Mutations in an antibody Fv designed against flagellar protein FliT

The target was the flagellar protein FliT from Halomonas: MSSSDPRELSAADKQTLVLKRYEALRVLADEMLELARAETWNELIQQQARYVVEVERLSRMEQDLTFDAMGRERKATLLEAILESEREMRERLVARRDELGELIGSSQRKRDLSRAYRTGSGHNVVDAEHAFAVDPSRKSPGTP

The starting Fv, numbered sequentially along its heavy (H:) and light (L:) chains, was: VH: QVQLQESGPGLVKPSETLSLTCTVSGFDLAITQDHWVRQAPGKGLEWLGVIDDEGDAGYNTPFTSRLTISVDTSKNQFSLKLSSVTAADTAVYYCARSDPTRNTHWGQGTLVTVSS VL: EIVLTQSPDFQSVTPKEKVTITCRASQSIISIFHWYQQKPDQSPKLLIKHTSKLISGIPSRFSGSGSGTDFTLTINSLEAEDAATYYCQQLSLLSSTFGQGTKLEIK

Modelled complex:
């Protein structure tokens, strides 16, 4: 008996589990938006890393699941709220990126800032800006 | 309202296994991290380990050979087993659960005394 | 492995004074950082999450700040009810550490 195999759950039980994870993801997205509004960027980056992992887990759990009518409506409501929070968070992140670009003006300050980003949160900051992938005009090199 | 309650024997003999269960009520979010923390009489907080809702666990280094944490999501419970106990393991044991926003809820703690 | 060292270990304080408790990490923190209050015979109580975010219901006289290796909890006007032991905590994905604690007493 395998209790860890999602395919052994009934469709109704699996739907309930997936909707609970959408609810948790909504709560996490709201917190991330609050962190962005408060301009607490290091904390936001930590929660964004968690968010990415949870989205991937949810996608795998949802594979092959067909929701009933009430489940579809609940999922749509949750996803709408999540995407709305993500949209505003993206706007604030773009504004922060532009603000940092204005501040990086001298060669000495630019070098010091790059060192701080690399040492403390440089990779995470770059990942946060790239992970949102919210500019539809951006494409990876060599890909249509 | 979220409530966590530790349960298990308050007295354990040396060399035996200390076993505790934390039961959570009033909490219906997925994406959790469940912690065990202890406090020896008159001492500070000592983090023992964590398990997430997927069953991935991490342990404080001194305990890696003696400590097992498990989770039963169907019962909204998580557990601690600490083997080969000595008097140095006498402490108040706390369970705690973090939600997705890192708000953390604590049990009231249970005293476990290791004595013959 | 990250070690958190708090200062001071103990402080006797007059009401209404400003109190500062520091927590120094053995290496730069890229993980999550929290502050707890614990009164005698009670469970720890989360005061501040994410370095500086005050938990709902916690008085505004408490504040937190810091980054890298140095973190600070400040009580701007100490009340008698603030007599307690305070702990810093860092958290990563599957790991955590507490500082050794700072005990505040009222003079």
């Amino acid at each position: 008996m395998s209790s860890s195999d999602p395919r052994e759950l009934s469709a109704a039980d699996k739907q309930t589990l997936v909707l609970k994870r959408y609810e948790a993801l909504r709560v996490l997205a709201d917190e991330m938006l609050e962190l962005a509004r408060a301009e607490t960027w290091n904390e936001l980056i930590q929660q964004q890393a968690r968010y990415v992992v949870e989205v991937e887990r949810l996608s795998r759990m949802e594979q092959d699941l067909t929701f009933d009518a009430m489940g579809r409506e609940r999922k749509a409501t949750l996803l709408e709220a999540i995407l709305e929070s993500e949209r505003e968070m993206r706007e604030r992140l773009v504004a922060r990126r532009d603000e940092l670009g204005e501040l990086i003006g001298s060669s000495q300050r630019k070098r010091d800032l790059s060192r701080a980003y690399r040492t403390g949160s440089g990779h995470n900051v770059v990942d946060a800006e790239h992970a949102f992938a919210v500019d539809p005009s951006r494409k990876s090199p060599g890909t249509p | 309202q979220v409530q966590l309650q530790e349960s298990g024997p308050g007295l354990v003999k040396p060399s035996e296994t200390l076993s505790l269960t934390c039961t959570v009520s009033g909490f219906d979010l997925a994406i959790t991290q469940d912690h065990w923390v202890r406090q020896a009489p008159g001492k500070g907080l000592e983090w023992l380990g964590v398990i997430d809702d997927e069953g991935d666990a991490g342990y404080n280094t001194p305990f890696t050979s003696r400590l097992t944490i498990s989770v039963d999501t169907s019962k909204n419970q998580f557990s601690l087993k600490l083997s080969s106990v000595t008097a140095a393991d006498t402490a108040v044991y706390y369970c705690a659960r973090s939600d997705p926003t890192r708000n953390t809820h604590w049990g009231q703690g249970t005293l476990v005394t290791v004595s013959s | 492995e990250i070690v958190l060292t708090q200062s001071p270990d103990f402080q006797s304080v007059t009401p209404k004074e400003k109190v500062t408790i520091t927590c120094r990490a053995s290496q730069s923190i890229i993980s999550i950082f929290h502050w707890y209050q614990q009164k005698p015979d009670q469970s720890p109580k989360l005061l501040i999450k994410h370095t500086s975010k005050l938990i709902s219901g916690i008085p505004s006289r408490f504040s937190g700040s810091g980054s890298g290796t140095d973190f600070t909890l400040t009580i701007n006007s100490l009340e008698a009810e603030d007599a307690a032991t305070y702990y810093c905590q860092q958290l990563s994905l599957l790991s955590s550490t507490f500082g050794q604690g700072t005990k505040l007493e009222i003079k």

All structures and effects on binding described here were computed, and none was tested by experiment.

The first variant carried H:I31->W in CDR-H1, where the isoleucine rested against the target's A24 and E54 (target residues carry no prefix). This variant was predicted to bind less strongly than the starting design, which remained the baseline. No reliable model of the complex emerged, so the cause was uncertain, although tryptophan may have been too bulky to fit between the target's helices.

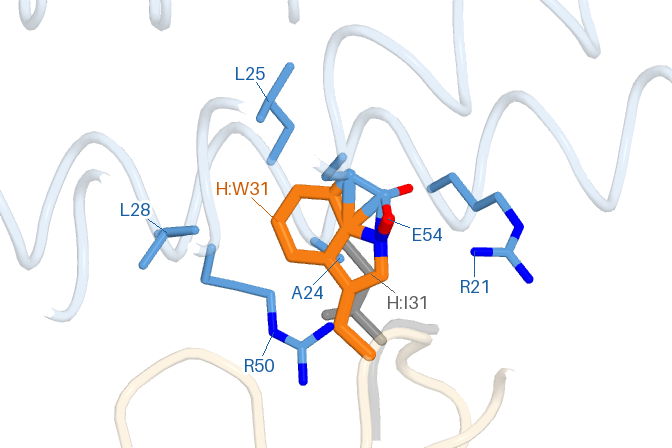
H:I31->W is shown with the old side chain in gray, the new one in orange, and target residues R21, A24, L25, L28, R50 and E54 in blue. Each close-up shows one of several predicted models, with close polar atoms joined by dashes; the text counts only contacts that most of the models share.

H:A57->T changed a CDR-H2 alanine that made no lasting contact with the target. The mutation reduced predicted binding and was set aside. The binder's placement was uncertain, and the contacts did not explain the loss. A branched side chain might have disturbed the shape of the loop.

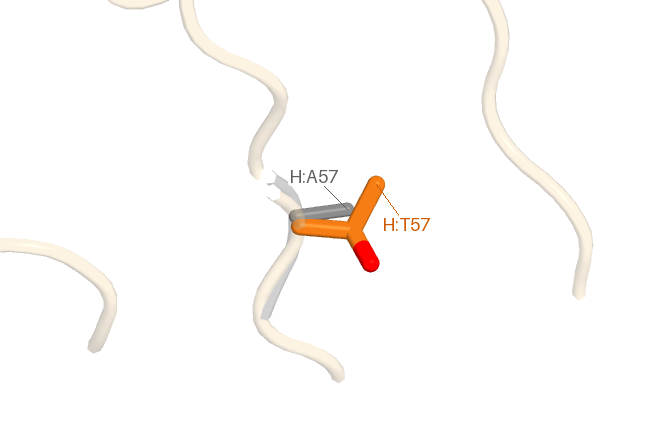
H:A57->T is laid onto the baseline pose, with no target residue near enough to draw.

H:I31->D + H:P100->D put acids into CDR-H1 and CDR-H3. The isoleucine had touched A24 and E54, while the proline lay against A24 and formed backbone hydrogen bonds with Q47 and R50. The computed effect on binding was detrimental, and neither mutation was kept. No dependable pose was obtained. Burying charge near A24, or bringing it close to the acidic E54, could have been costly, but the two mutations' contributions could not be separated.

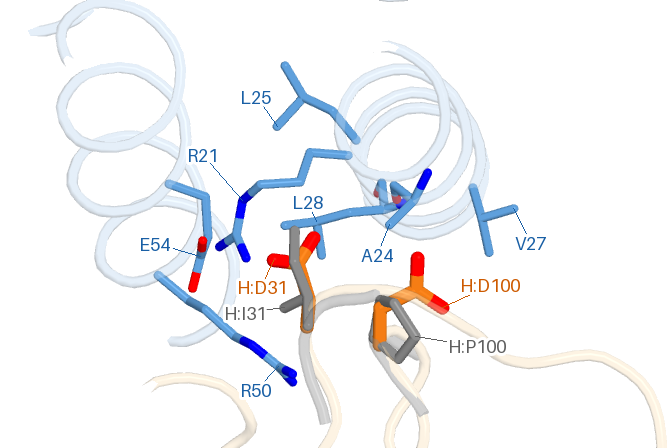
H:I31->D + H:P100->D is laid onto the baseline pose among target residues R21, A24, L25, V27, L28, R50 and E54.

L:K49->A removed a framework lysine that formed a salt bridge with the target's E31. The swap was expected to leave a weaker binder, so the lysine stayed. The complex could not be modeled with confidence, but alanine has neither the reach nor the charge to pair with glutamate, making the lost bridge the likely cause.

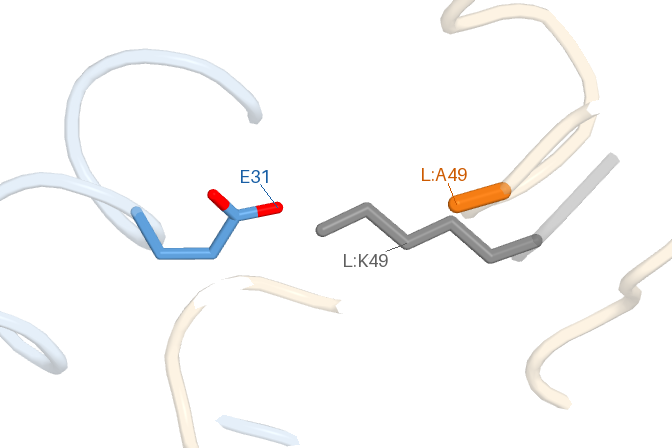
L:K49->A is shown opposite target residue E31.

H:T101->L replaced a CDR-H3 threonine that sat against the same E31. The variant was predicted to bind less strongly and was dropped. Its contacts remained unresolved. A larger, wholly nonpolar side chain was plausibly a poorer neighbor for a carboxylate than the small, polar threonine.

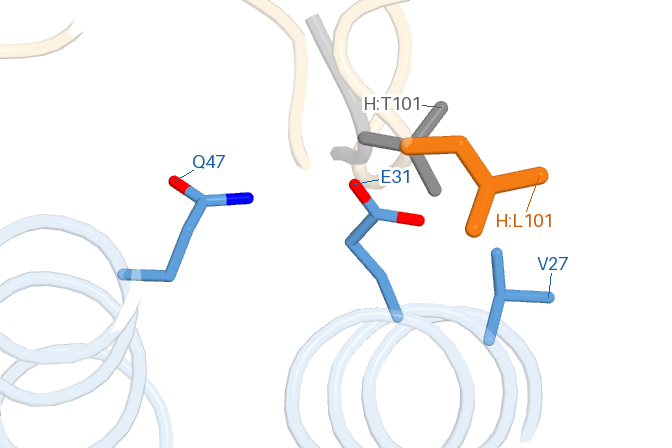
H:T101->L is shown with target residues V27, E31 and Q47.

H:D53->W + L:H50->T altered both chains. The CDR-H2 aspartate had formed a salt bridge with R21, and the CDR-L2 histidine had packed against E43 and Q47. Together the mutations lowered predicted binding, and the baseline stood. The variant had no well-defined pose. Loss of the charge pair, loss of the histidine's packing or the added bulk could each have contributed.

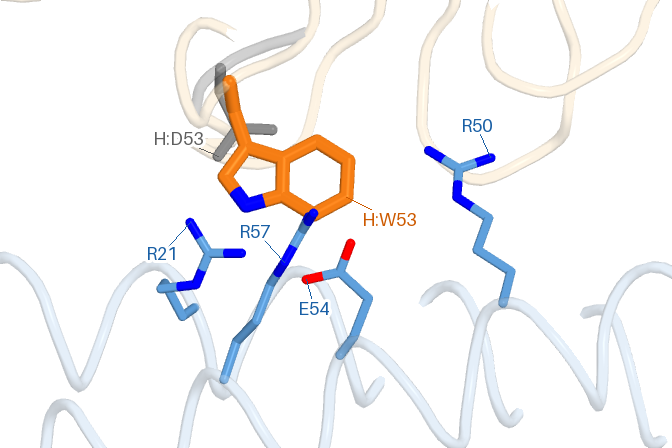
H:D53->W is laid onto the baseline pose near target residues R21, R50, E54 and R57.

H:P100->W exchanged the proline that touched A24 and made backbone hydrogen bonds with Q47 and R50. The modeled effect on binding was unfavorable, and proline was retained. No trustworthy contacts could be assigned. Proline is compact and restricts the backbone, so its replacement may have loosened CDR-H3 or crowded the target.

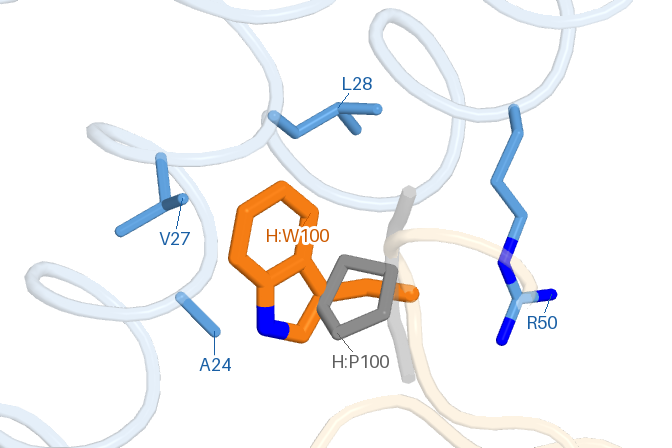
H:P100->W is shown with target residues A24, V27, L28 and R50.

H:I31->F returned to the CDR-H1 isoleucine beside A24 and E54. Swapping in phenylalanine was predicted to make a far stronger binder, and this variant became the baseline. The ring kept the earlier contacts and also reached R21 and L25, while the residue gained a backbone hydrogen bond with R50. Nearby, H:Q33 came to rest against R50. A flat, nonpolar ring probably filled the space between the helices more fully than isoleucine. Since the larger tryptophan had fared poorly, fit appeared to matter more than bulk or aromatic character alone.

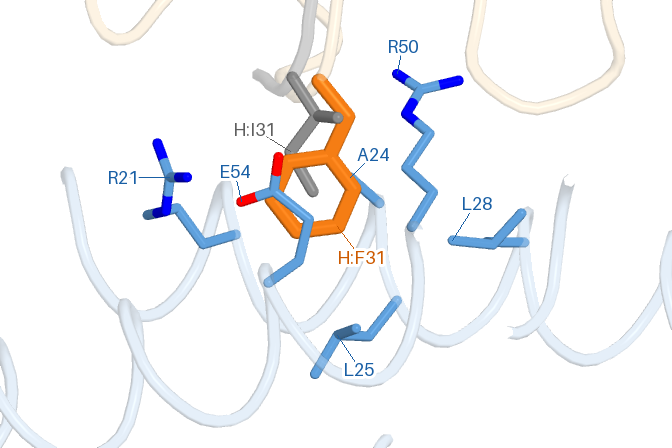
H:I31->F is shown among target residues R21, A24, L25, L28, R50 and E54.

H:L29->N + H:E54->D changed a CDR-H1 leucine that touched V27, along with a CDR-H2 glutamate that lay against R21 and R57 and formed a salt bridge with R21. The variant was predicted to bind far less strongly than the new baseline and was discarded. It could not be placed reliably on the target. Asparagine may have spoiled a hydrophobic contact, or the shorter acid may have fallen short of the arginines, but neither mutation was examined alone.

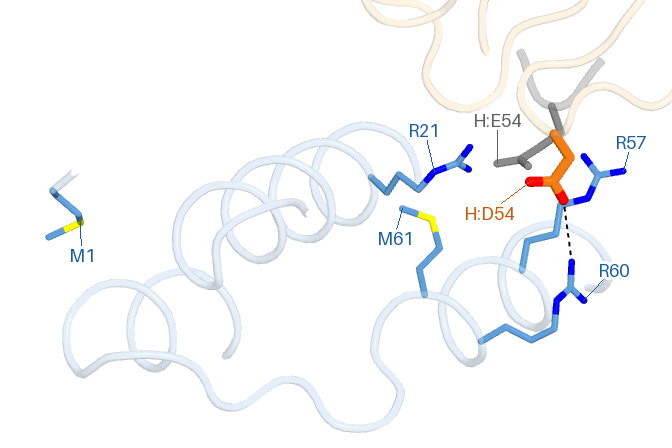
H:E54->D is shown with target residues M1, R21, R57, R60 and M61.

H:R102->N replaced a CDR-H3 arginine that hydrogen-bonded to Q47 but sat near the positive charge of R50. The mutation did essentially nothing to predicted binding, and the baseline was unchanged. Asparagine only grazed Q47, while L:H50 gained contact with E31. Relief of the repulsion may have roughly offset the lost hydrogen bond.

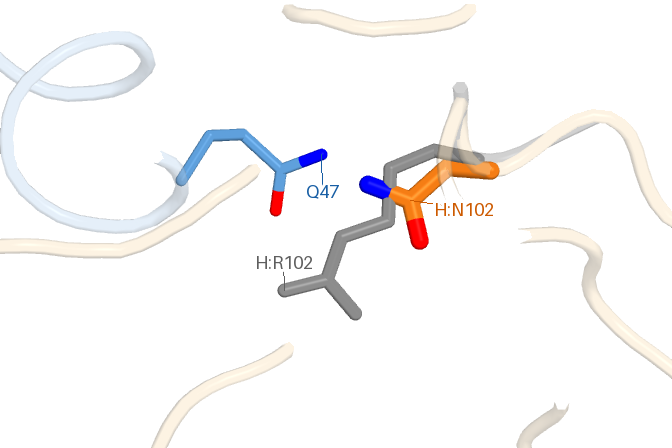
H:R102->N is shown beside target residue Q47.

H:D53->T removed the CDR-H2 acid that paired with R21 but also lay near the target's acidic E54. The computed effect on binding was detrimental, so aspartate stayed. Threonine scarcely reached R21, suggesting that the salt bridge was worth more than any relief from the neighboring negative charge.

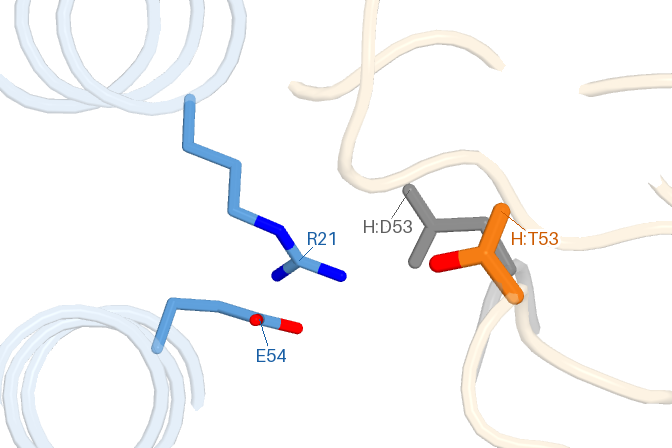
H:D53->T is shown with target residues R21 and E54.

H:A30->Q lengthened a CDR-H1 side chain tucked against K20 and R21. The exchange was expected to leave a much weaker binder and was not carried forward. With no dependable pose, the reason could only be inferred: the loop probably approached the helix too closely to accommodate glutamine.

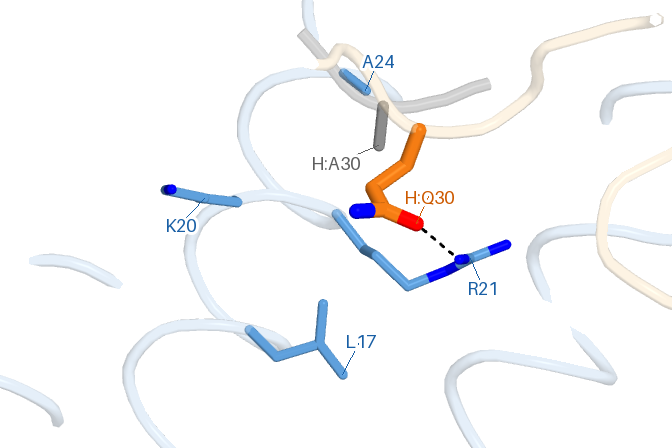
H:A30->Q is shown with target residues L17, K20, R21 and A24.

H:D53->W, now made on its own, again replaced the aspartate paired with R21. This variant was predicted to bind far less strongly, and the baseline held. Its binding geometry was unresolved. Like threonine, tryptophan could not supply the salt bridge, and its bulk may explain why the penalty was greater.

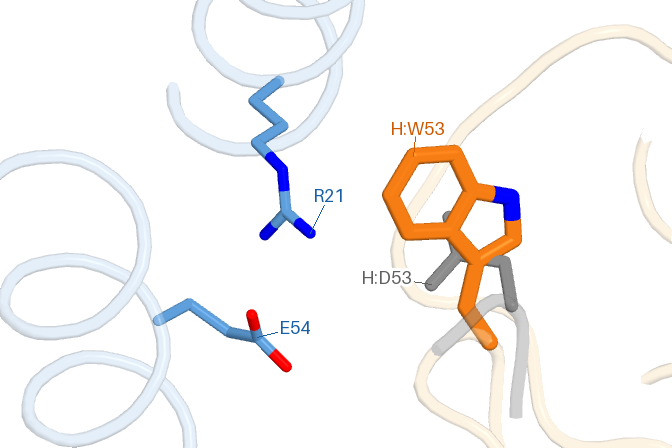
H:D53->W is shown with target residues R21 and E54.

H:D28->L replaced a CDR-H1 aspartate that formed a salt bridge with K20. The mutation reduced modeled binding and was not kept. Leucine made only glancing contact with K20, and H:Q33 lost its packing against R50. The position apparently contributed through charge, and leucine found little to pack against in compensation.

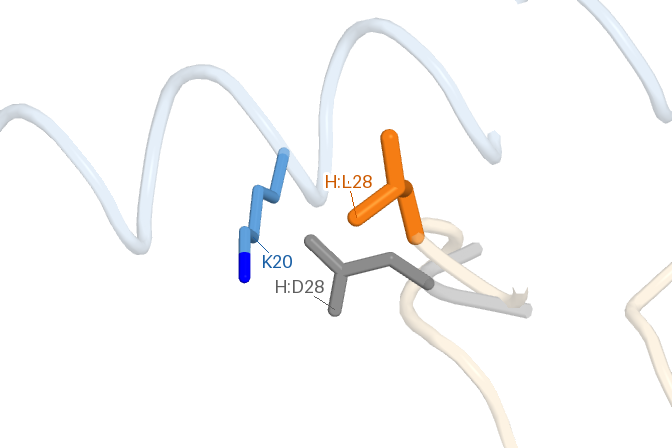
H:D28->L is shown beside target residue K20.

H:E54->F replaced the CDR-H2 glutamate that lay along R21 and R57 and paired with the charge of R21. The predicted effect on binding was favorable, and the variant became the baseline. Phenylalanine gave up the salt bridge but packed against R57, and L:I32 gained contact with Q47. An aromatic face can stack well on arginine, and H:D53 was still available to pair with R21. Removing a charge from this very acidic loop may also have eased repulsion within it.

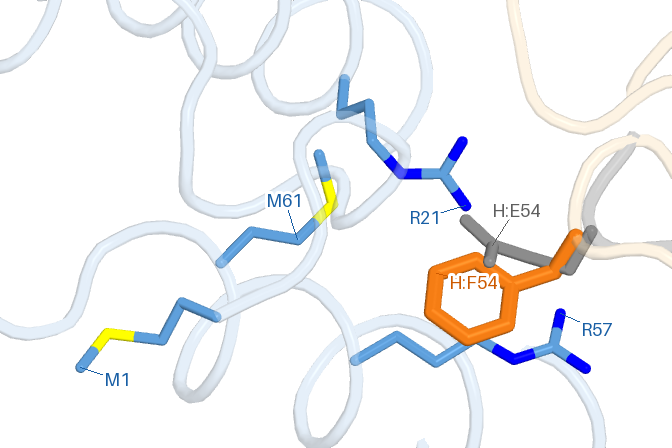
H:E54->F is shown with target residues M1, R21, R57 and M61.

H:D99->G + H:R102->N changed two CDR-H3 residues. The aspartate had no persistent target contact, and the arginine hydrogen-bonded to Q47. Swapping in the pair was predicted to give a stronger binder, and both mutations were kept. H:G99 made a backbone hydrogen bond with R50, and H:N102 also hydrogen-bonded to R50. Elsewhere, H:F54 gained packing against R21 and L:H50 against E31, L:F33 formed a backbone hydrogen bond with E43, and H:D52 no longer lay close to the target's E54. The contacts of H:Q33 with R50 and of L:I32 with Q47 were lost. Glycine may have let the loop settle around R50. H:R102->N alone had been neutral on an earlier baseline, which hinted at a role for the glycine or the combination, but H:D99->G was never examined separately.

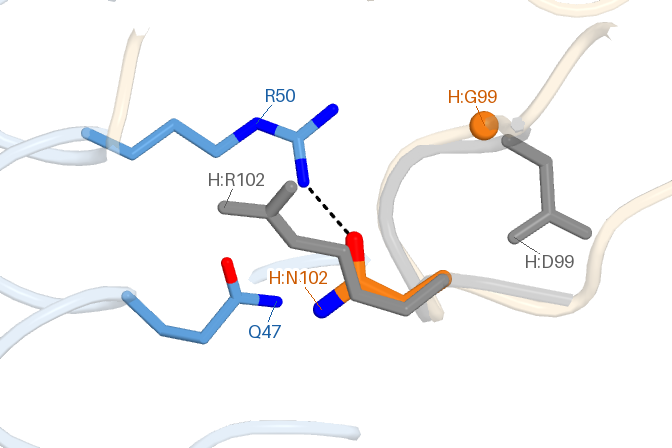
H:D99->G + H:R102->N is shown with target residues Q47 and R50.

The best design overall carried H:I31->F + H:E54->F + H:D99->G + H:R102->N. Its interface was modeled with confidence, and it was predicted to bind far more strongly than the starting Fv.

Its sequence was: VH: QVQLQESGPGLVKPSETLSLTCTVSGFDLAFTQDHWVRQAPGKGLEWLGVIDDFGDAGYNTPFTSRLTISVDTSKNQFSLKLSSVTAADTAVYYCARSGPTNNTHWGQGTLVTVSS VL: EIVLTQSPDFQSVTPKEKVTITCRASQSIISIFHWYQQKPDQSPKLLIKHTSKLISGIPSRFSGSGSGTDFTLTINSLEAEDAATYYCQQLSLLSSTFGQGTKLEIK

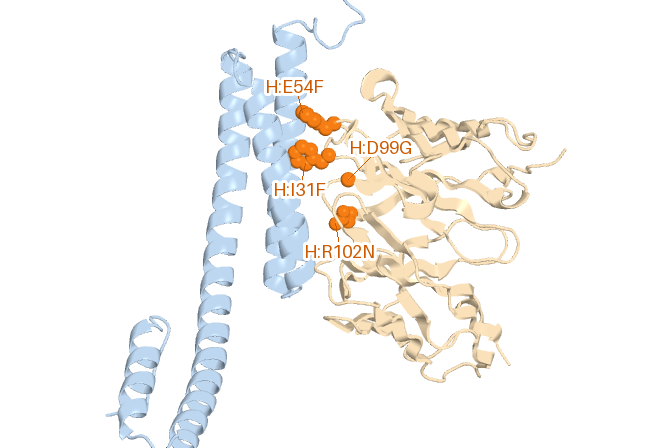
The whole final complex is shown with the target in pale blue, the binder in pale orange, and the side chains that differ from the start as orange spheres.

Taken together, the predictions favored a closely fitted nonpolar center bordered by complementary charges. Phenylalanine at H:31 gave the largest gain and finally lay against R21, A24, L25, L28 and E54. Beside it, H:L29 and H:P100 covered the patch formed by A24, V27 and L28, while the small H:A30 fitted against K20 and R21. Acids were favored at H:28 for K20 and at H:53 for R21, as was lysine at L:49 for E31. H:D52 and H:D56 paired with R57, although neither was varied. At H:54, an aromatic ring against R21, R57 and M61 was preferred to another acid. In CDR-H3, glycine at H:99 together with asparagine at H:102 suited R50, while CDR-L1 and CDR-L2 supplied packing and hydrogen bonds around E43 and Q46.

The predictions disfavored removing the charges at H:28, H:53 or L:49, placing tryptophan at H:31, H:53 or H:100, and enlarging small residues as in H:A30->Q, H:A57->T and H:T101->L.